# Antibody variants against a DUF1905 domain-containing protein

The target is a DUF1905 domain-containing protein from Microbacteriaceae.

Target sequence: MRIEFESVVTRWEKRVDDWFFATMPGEISVELRELPAPPRGFGSLRVQARIGASIWNTSIFFDGAAFVLPLKKAIRTAQDISEGDIVLVDLDVLDL

Starting antibody Fv: VH: EVQLVQSGAEVKKPGSSVKVSCKASGGTFNKPSISWVRQAPGQGLEWMGGIIPILGTANYAQKFQGRVTITADESTSTAYMELSSLRSEDTAVYYCARGGPGYYHTASPFHSWGQGTLVTVSS VL: NFMLTQPHSVSESPGKTVTISCTRSSGNIESGFVYWYQQRPGSAPTTVIYRNNERPSGVPDRFSGSIDSSSNSASLTISGLKTEDEADYYCQSRENKRLSVVFGGGTKLTVL

The predicted pose of the binder on its target:
Amino acid sequence: MRIEFESVVTRWEKRVDDWFFATMPGEISVELRELPAPPRGFGSLRVQARIGASIWNTSIFFDGAAFVLPLKKAIRTAQDISEGDIVLVDLDVLDL
Amino acid sequence: EVQLVQSGAEVKKPGSSVKVSCKASGGTFNKPSISWVRQAPGQGLEWMGGIIPILGTANYAQKFQGRVTITADESTSTAYMELSSLRSEDTAVYYCARGGPGYYHTASPFHSWGQGTLVTVSS
Amino acid sequence: NFMLTQPHSVSESPGKTVTISCTRSSGNIESGFVYWYQQRPGSAPTTVIYRNNERPSGVPDRFSGSIDSSSNSASLTISGLKTEDEADYYCQSRENKRLSVVFGGGTKLTVL
Repeated sequence: MRIEFESVVTRWEKRVDDWFFATMPGEISVELRELPAPPRGFGSLRVQARIGASIWNTSIFFDGAAFVLPLKKAIRTAQDISEGDIVLVDLDVLDL
Repeated sequence: EVQLVQSGAEVKKPGSSVKVSCKASGGTFNKPSISWVRQAPGQGLEWMGGIIPILGTANYAQKFQGRVTITADESTSTAYMELSSLRSEDTAVYYCARGGPGYYHTASPFHSWGQGTLVTVSS
Repeated sequence: NFMLTQPHSVSESPGKTVTISCTRSSGNIESGFVYWYQQRPGSAPTTVIYRNNERPSGVPDRFSGSIDSSSNSASLTISGLKTEDEADYYCQSRENKRLSVVFGGGTKLTVL
């Protein structure tokens, strides 16, 4: 299943350096969560993600309201992504 | 199959506004993007903006920012584009177009197109 | 923003192959998917290529799309050219960090 969405890049500020996320809109996240998928751990789905020319395999996680996509430093560096930027995310949801 | 049916042709004077409707039938209305693209006589396609009805977000091409308003009414499955302060160069065919499943942003590709609405701006 | 540049017109004989180019002015062509639309005179456009090289249902397999990173361009190729292929063709892409659609200027294909 292929999904594209926009997100504002957010930073999780607790303790760990450089945790950044793109959040799927809540309305779409709830519908995606309700689709039948193999269990992989509570609230996660495997995806191939794309931002610009960067493609990688990872998981998205349901945080209670929406699916979140972690943005690793290598991806942020390659795509020149900072907190507060708007990014266009392409997902191929591998479990669906 | 989604069908998009637009309101009829209009003739407008410079300085006025036009509001074109785009009624969707078949398929789900509120999730796919609805976009507006215009084409002046003998010219190419020009993106004006779009909306995702379920998210309520609308985005506009910079050229039209401040003159265009795009809205959606889920109860009637109808999108609207209003262009104000009309000039003769706004004479064009105005198309609505709908994104496909899985495209939840206003820069989506277009899967279905309305028939077009000719807007003529003349004094 | 970036621009997408297409030739103004191309022509070729029936049964031959034509290629329509779409060159991105700045940034990487691979940063966003490229889409292709066909518009016959007096009609609304229709989509002939999705996501660089995928054909929608009902589009003949003689239509194909490709990306060339070295020239920063996309191409629409139509083999076995038919007179019904005479139309205007537009490429379309999007800005990676902006929510805007960019169309190419369009190419008139004449089948002689």

All structures and binding outcomes here are computed predictions, not measurements.

## H:p.His105Trp + L:p.Glu30Asp

H: and L: mark the antibody's heavy and light chains, each numbered sequentially; target residues have no prefix. H:His105, in CDR-H3, hydrogen-bonds to Glu4 and nestles against Phe5, Glu6 and Leu88. L:Glu30, in CDR-L1, grazes Arg50, Gly52 and Ala53.

For this variant, predicted affinity falls sharply relative to the starting design, which remains the running best. No reliable pose emerges. Tryptophan may be too bulky for the histidine's niche, but neither edit is tested alone.

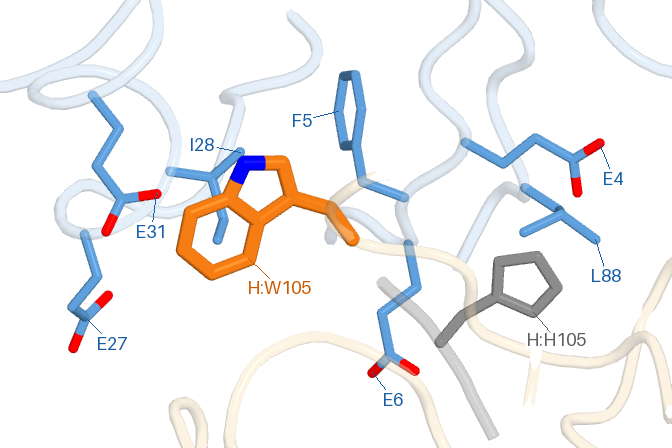
H:p.His105Trp laid onto the earlier pose near Glu4, Phe5, Glu6 and Leu88, with the old side chain gray, the new one orange and target residues blue. In every panel, a dashed line is a polar contact in that particular model; some don't hold up in repeat predictions, and the text doesn't count them.

## L:p.Arg51Asp + L:p.Lys97Asn

L:Arg51, in CDR-L2, forms a salt bridge with Glu4 while resting against the like-charged Arg2. L:Lys97, in CDR-L3, pairs with Asp85 and hydrogen-bonds to the backbone of Gln79 and Asp80.

With these edits, the binder is expected to bind less avidly. L:Asp51 pairs with Arg2, but L:Glu54 loses its own bridge to that residue, and L:Asn97 only skims the surface. The lost charge pairs probably outweigh the gain.

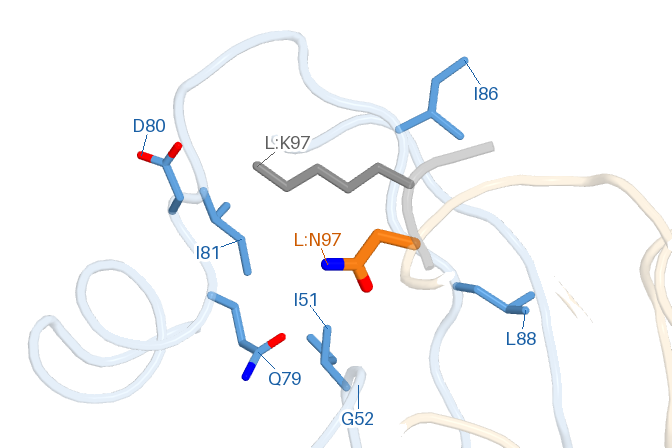
L:p.Lys97Asn beside Gln79, Asp80 and Ile86.

## L:p.Arg94Tyr

L:Arg94, in CDR-L3, forms salt bridges with Glu4 and Asp90 and leans on Leu88. With tyrosine here, binding holds steady, per model, and the edit is not kept.

L:Tyr94 retains the Leu88 contact without the bridges, which suggests that this position's charge adds little net benefit.

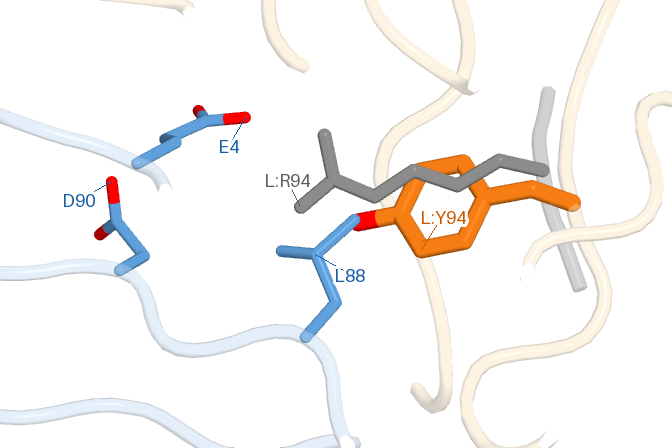
L:p.Arg94Tyr with Glu4, Leu88 and Asp90.

## H:p.Gly102His + L:p.Arg51Lys

H:Gly102, in CDR-H3, bonds backbone to backbone with Glu4, whose side chain pairs with L:Arg51. This variant is predicted to bind the target worse.

H:His102 keeps the backbone bond and adds contact with Met1 and Ile3. L:Lys51 bridges to Glu4 and Asp90 but no longer rests against Arg2. This pair alone cannot show which edit is costly.

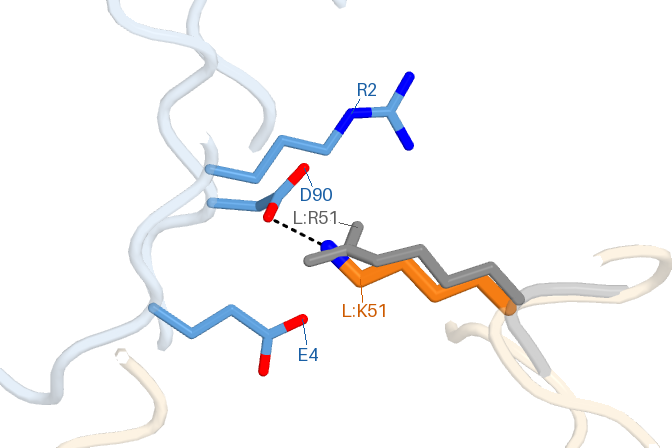
L:p.Arg51Lys with Arg2, Glu4 and Asp90.

## L:p.Arg51Lys

Here only L:Arg51, the neighbor of Arg2 and Glu4, changes. Against the running best, modelled binding is weaker.

Lysine again reaches Glu4 and Asp90, and stays near Arg2's positive charge without lying against it. Arginine's flat guanidinium group may offer a fit that charge alone cannot replace. This edit could also account for the previous result.

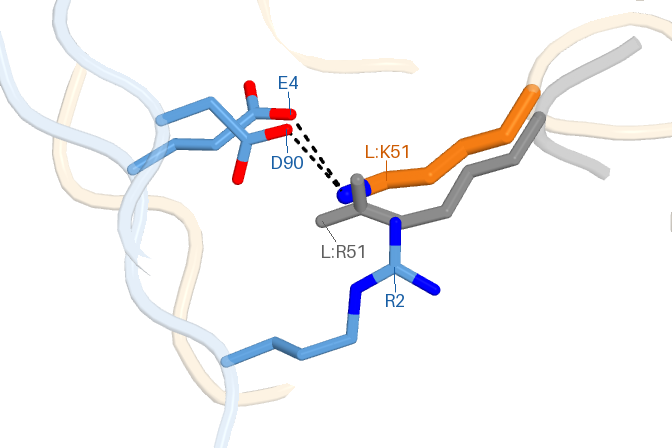
L:p.Arg51Lys among Arg2, Glu4 and Asp90.

## L:p.Phe33Tyr + L:p.Arg94Phe

L:Phe33, in CDR-L1, lies against Arg50, while L:Arg94 meets Glu4, Asp90 and Leu88. For this variant, computed affinity falls relative to the running best.

L:Tyr33 hydrogen-bonds to Arg2, Arg50 and Asp90, and L:Phe94 keeps only Leu88. Lost salt bridges are an incomplete explanation, since L:Tyr94 gives them up at no evident cost. Phenylalanine, lacking any polar group, may suit the acidic surroundings less well.

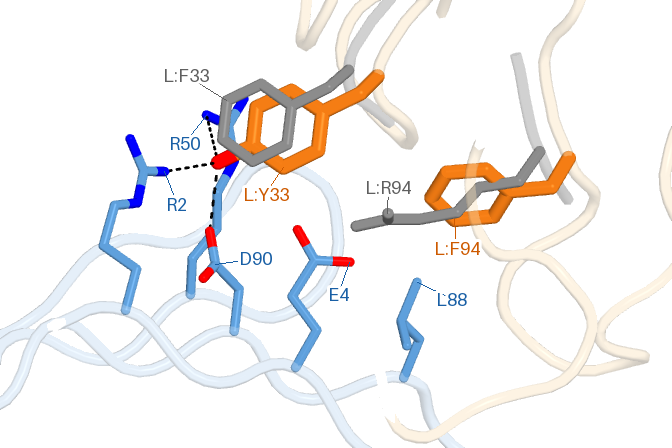
L:p.Phe33Tyr + L:p.Arg94Phe with Arg2, Glu4, Arg50, Leu88 and Asp90.

## L:p.Ser31Tyr

L:Ser31, in CDR-L1, brushes Gly52 and Ala53. With tyrosine, the binder is expected to bind much as before.

The ring settles against both residues, while L:Lys97 loses its bond to Asp80. Covering more of this target loop seems to bring little net gain.

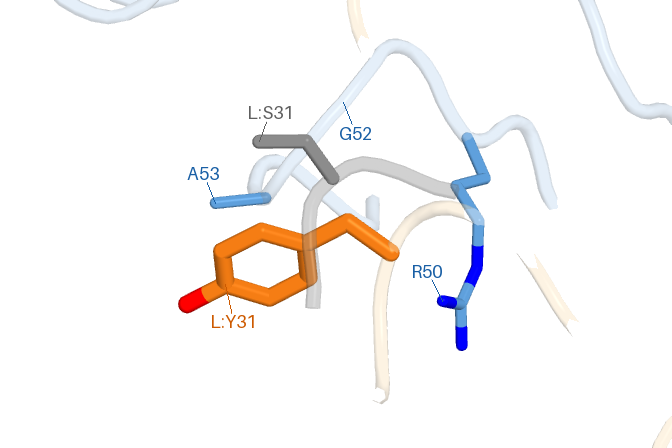
L:p.Ser31Tyr beside Arg50, Gly52 and Ala53.

## L:p.Ser31Glu

The same serine, in light contact with Gly52 and Ala53, now becomes acidic. Binding holds steady, per model.

L:Glu31 skims those residues and Arg50 without forming a salt bridge, consistent with a tolerant position at the interface's edge.

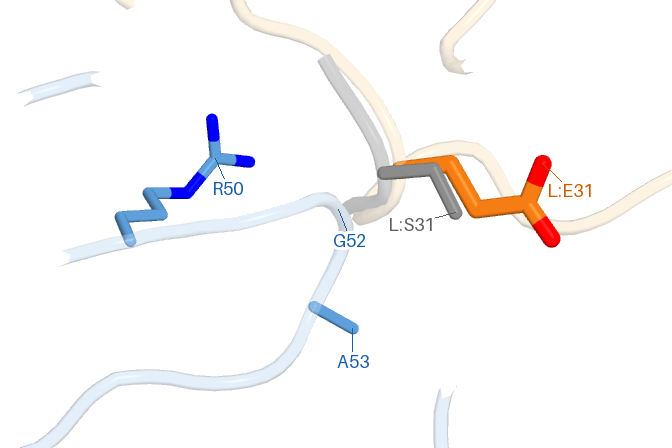
L:p.Ser31Glu beside Arg50, Gly52 and Ala53.

## L:p.Phe33Tyr

This edit adds a hydroxyl to L:Phe33, the ring against Arg50. The variant is predicted to bind about as well, so the starting design is still the running best.

L:Tyr33 gains hydrogen bonds to Arg50 and Asp90, which may only repay the cost of displacing water. Its neutrality points to L:Phe94, or the combination, as the problem in the earlier pair.

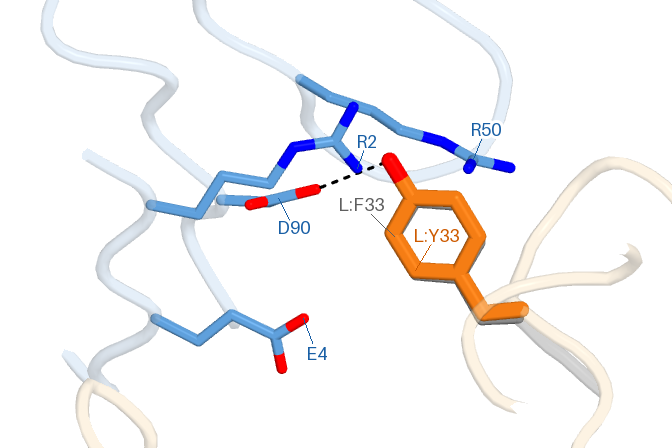
L:p.Phe33Tyr with Arg2, Glu4, Arg50 and Asp90.

## H:p.Tyr104Ser + L:p.Asn96Met

H:Tyr104, in CDR-H3, covers Ile3 and Ile28 and pairs its backbone with Glu4. L:Asn96, in CDR-L3, lightly meets Ile51, Gly52, Gln79 and Leu88.

Against the running best, predicted binding is far weaker, and the pose is too uncertain to read. Removing an aromatic ring from a hydrophobic patch is a plausible cause, though methionine may contribute.

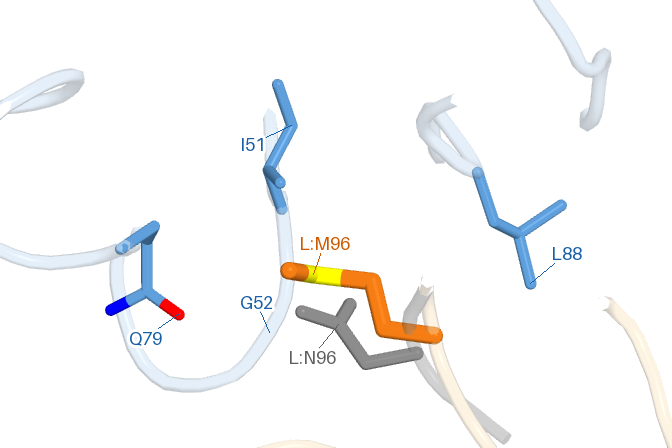
L:p.Asn96Met near Ile51, Gly52, Gln79 and Leu88.

## H:p.Pro32Tyr

H:Pro32, in CDR-H1, makes no consistent contact with the target. For the tyrosine variant, predicted affinity rises, and it becomes the running best.

H:Tyr32 makes no consistent contact either, so contacts do not explain the gain. Replacing a rigid proline might let the loop settle more favorably.

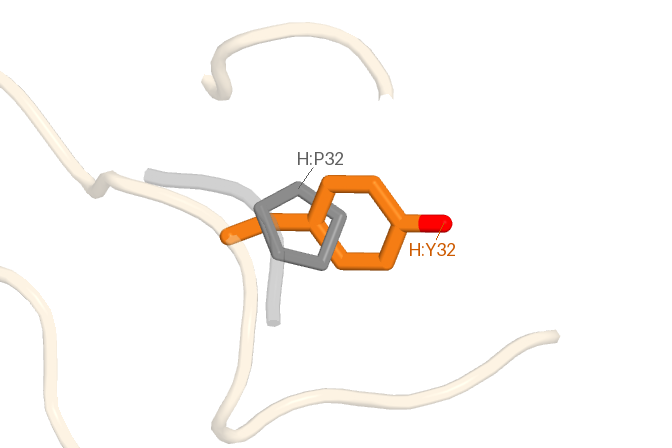
H:p.Pro32Tyr, with no target residue close enough to draw.

## H:p.Ile54Trp

H:Ile54, in CDR-H2, sits against Glu27. With tryptophan, the binder is expected to bind far less avidly.

The pose shifts, with H:Trp54 meeting Pro25 and hydrogen-bonding to the Glu6 backbone. Other contacts form, but H:Leu55 leaves Pro25, H:Tyr103 leaves Glu4 and H:Tyr104 leaves Ile3. Accommodating the large ring apparently disturbs the grip of CDR-H3.

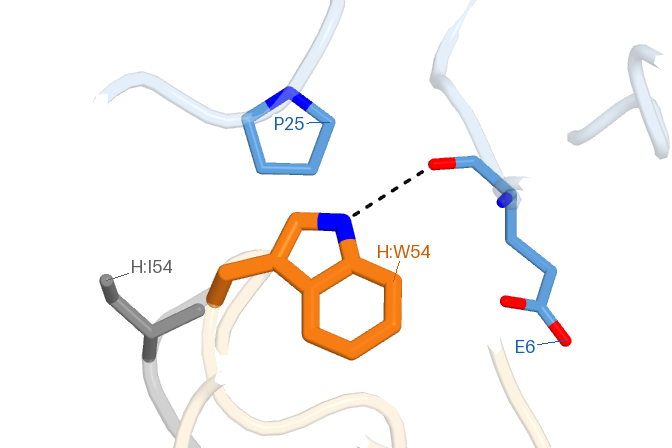
H:p.Ile54Trp near Glu6 and Pro25, with the old binder laid onto the new pose.

## H:p.Gly102Leu + H:p.His111Asp

Within CDR-H3, H:Gly102 bonds to the Glu4 backbone, while H:His111 has no lasting target contact. With both replaced, binding drops steeply, per model.

There is no dependable pose to inspect. Leucine might crowd the backbone pairing, or aspartate might reshape the loop; their effects cannot be separated.

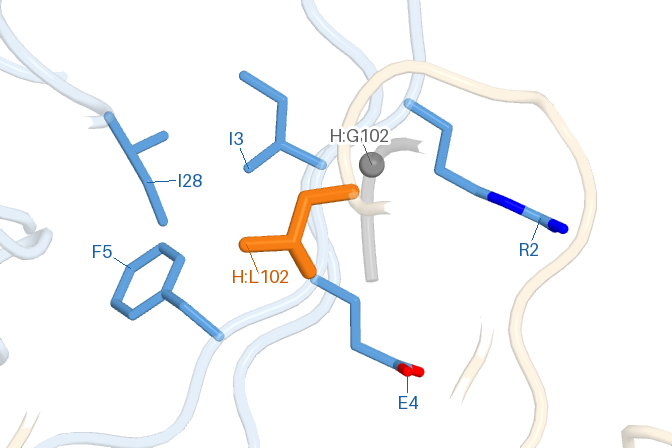
H:p.Gly102Leu near Ile3, Glu4, Phe5 and Ile28.

## H:p.Tyr103Arg + L:p.Ser31Phe

H:Tyr103, in CDR-H3, rests on Glu4, and L:Ser31 grazes Arg50, Gly52 and Ala53. This variant is predicted to bind worse.

H:Arg103 gains a salt bridge to Glu4 as L:Arg94 loses its own, and L:Phe31 covers Gly52 and Ala53. H:His105 also slips off Phe5, and L:Leu99 off Ile86. Since the similar L:Tyr31 is tolerated, arginine is the likelier cause, perhaps by unsettling its neighbors.

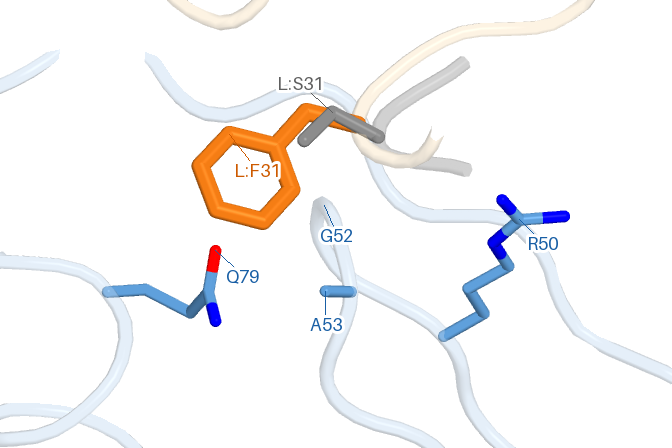
L:p.Ser31Phe with Arg50, Gly52, Ala53 and Gln79.

## L:p.Phe33Tyr + L:p.Asn96Ser

L:Phe33 lies against Arg50, while L:Asn96 only skims Ile51, Gly52 and the strand from Ile86 to Leu88. Against the running best, modelled binding is stronger, and both edits are carried forward.

L:Tyr33 hydrogen-bonds to Asp90, and L:Ser96 pairs backbone to backbone with Leu88. H:Tyr104 gains a similar bond with Glu6. The smaller serine may let CDR-L3 approach the strand. L:p.Phe33Tyr alone is neutral in the starting design, but serine is never isolated, so the credit belongs to the pair.

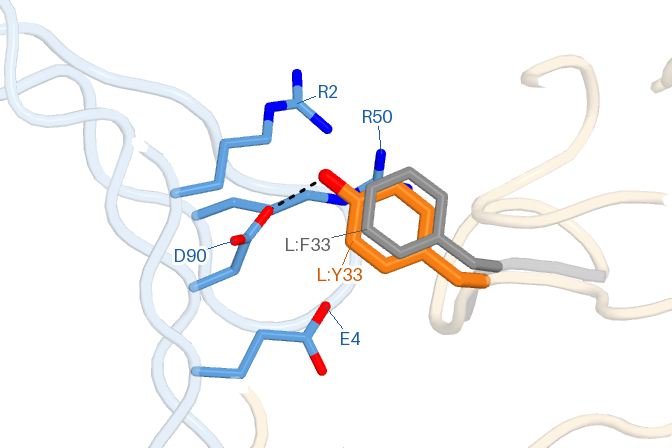
L:p.Phe33Tyr among Arg2, Glu4, Arg50 and Asp90.

## L:p.Tyr33His + L:p.Arg94Asn

L:Tyr33 contacts Arg50 and Asp90, while L:Arg94 pairs with Glu4 and leans on Leu88. For this variant, predicted affinity stays level, and the running best is unchanged.

L:His33 preserves the hydrogen bond to Asp90, and L:Asn94 just reaches Leu88. Again, the charge of L:Arg94 looks dispensable.

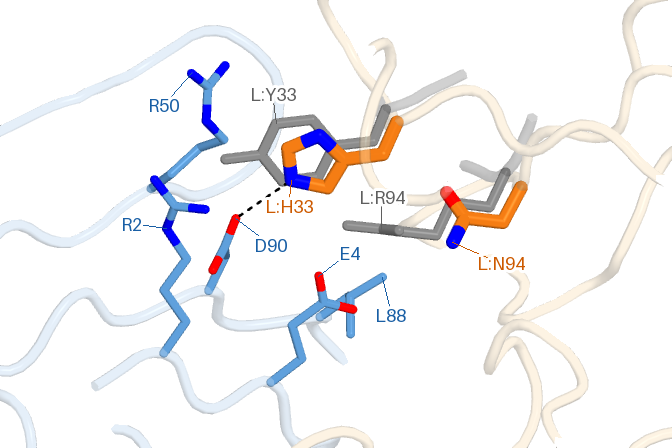
L:p.Tyr33His + L:p.Arg94Asn with Glu4, Arg50, Leu88 and Asp90.

## H:p.Tyr103Asn + L:p.Tyr33His

H:Tyr103 rests on Glu4, and L:Tyr33 on Arg50 and Asp90. With these edits, the binder is expected to bind far less avidly.

L:His33 still bonds to Asp90, but H:Asn103 hardly reaches Glu4. The histidine is tolerated in the previous pair, so losing the H:Tyr103 ring is the likelier cause, in line with the H:Arg103 variant.

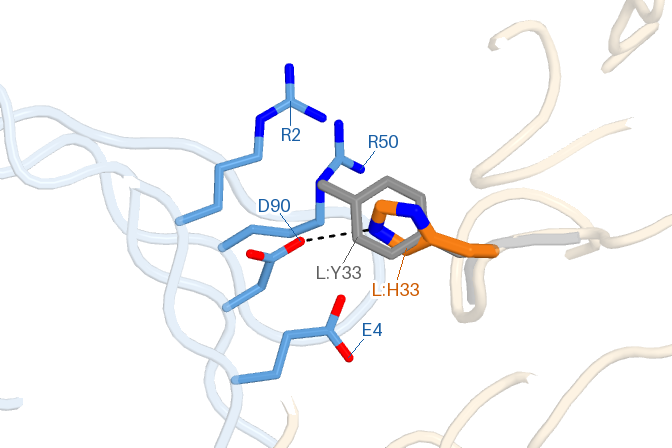
L:p.Tyr33His with Arg2, Glu4, Arg50 and Asp90.

## H:p.Pro32Tyr + L:p.Phe33Tyr + L:p.Asn96Ser

These edits together give the best design overall: VH: EVQLVQSGAEVKKPGSSVKVSCKASGGTFNKYSISWVRQAPGQGLEWMGGIIPILGTANYAQKFQGRVTITADESTSTAYMELSSLRSEDTAVYYCARGGPGYYHTASPFHSWGQGTLVTVSS VL: NFMLTQPHSVSESPGKTVTISCTRSSGNIESGYVYWYQQRPGSAPTTVIYRNNERPSGVPDRFSGSIDSSSNSASLTISGLKTEDEADYYCQSRESKRLSVVFGGGTKLTVL

Its predicted binding is far better than the starting design's, with moderate confidence in the modelled interface.

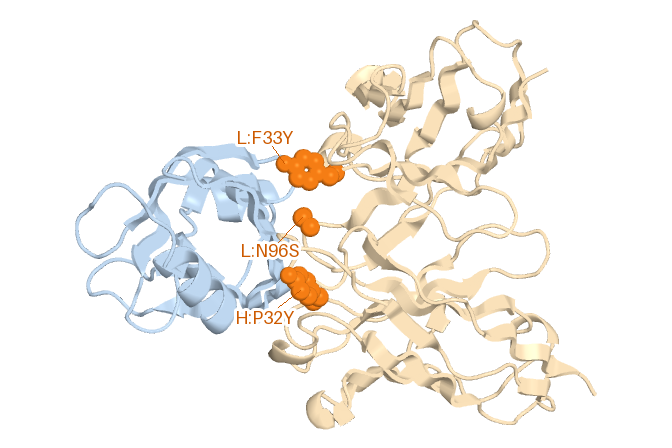
The whole final complex, with the target pale blue, the binder pale orange and side chains that differ from the start as orange spheres.

## What this target wants from a binder

The predictions favor a CDR-H3 that pairs its backbone with the target strand at Glu4 and Glu6. That means a small H:Gly102, aromatic rings at H:Tyr103 and H:Tyr104 to cover Glu4 and the Ile3, Phe5 and Ile28 patch, and a compact, polar H:His105. Every variant altering this stretch fares worse, though each also carries another edit.

On the light chain, they favor L:Arg51 between Arg2 and Glu4, probably a positive L:Lys97 for Asp85, and a hydrogen-bonding ring at L:33 facing Asp90 combined with a small L:Ser96 beside Leu88. Away from direct contact, they prefer tyrosine to proline at H:32. L:31 is permissive, and L:94 appears to accept uncharged polar side chains.

The predictions argue against tryptophan at H:54, lysine at L:51 and, less certainly, phenylalanine at L:94. They also discourage trading a snug existing contact for a new salt bridge.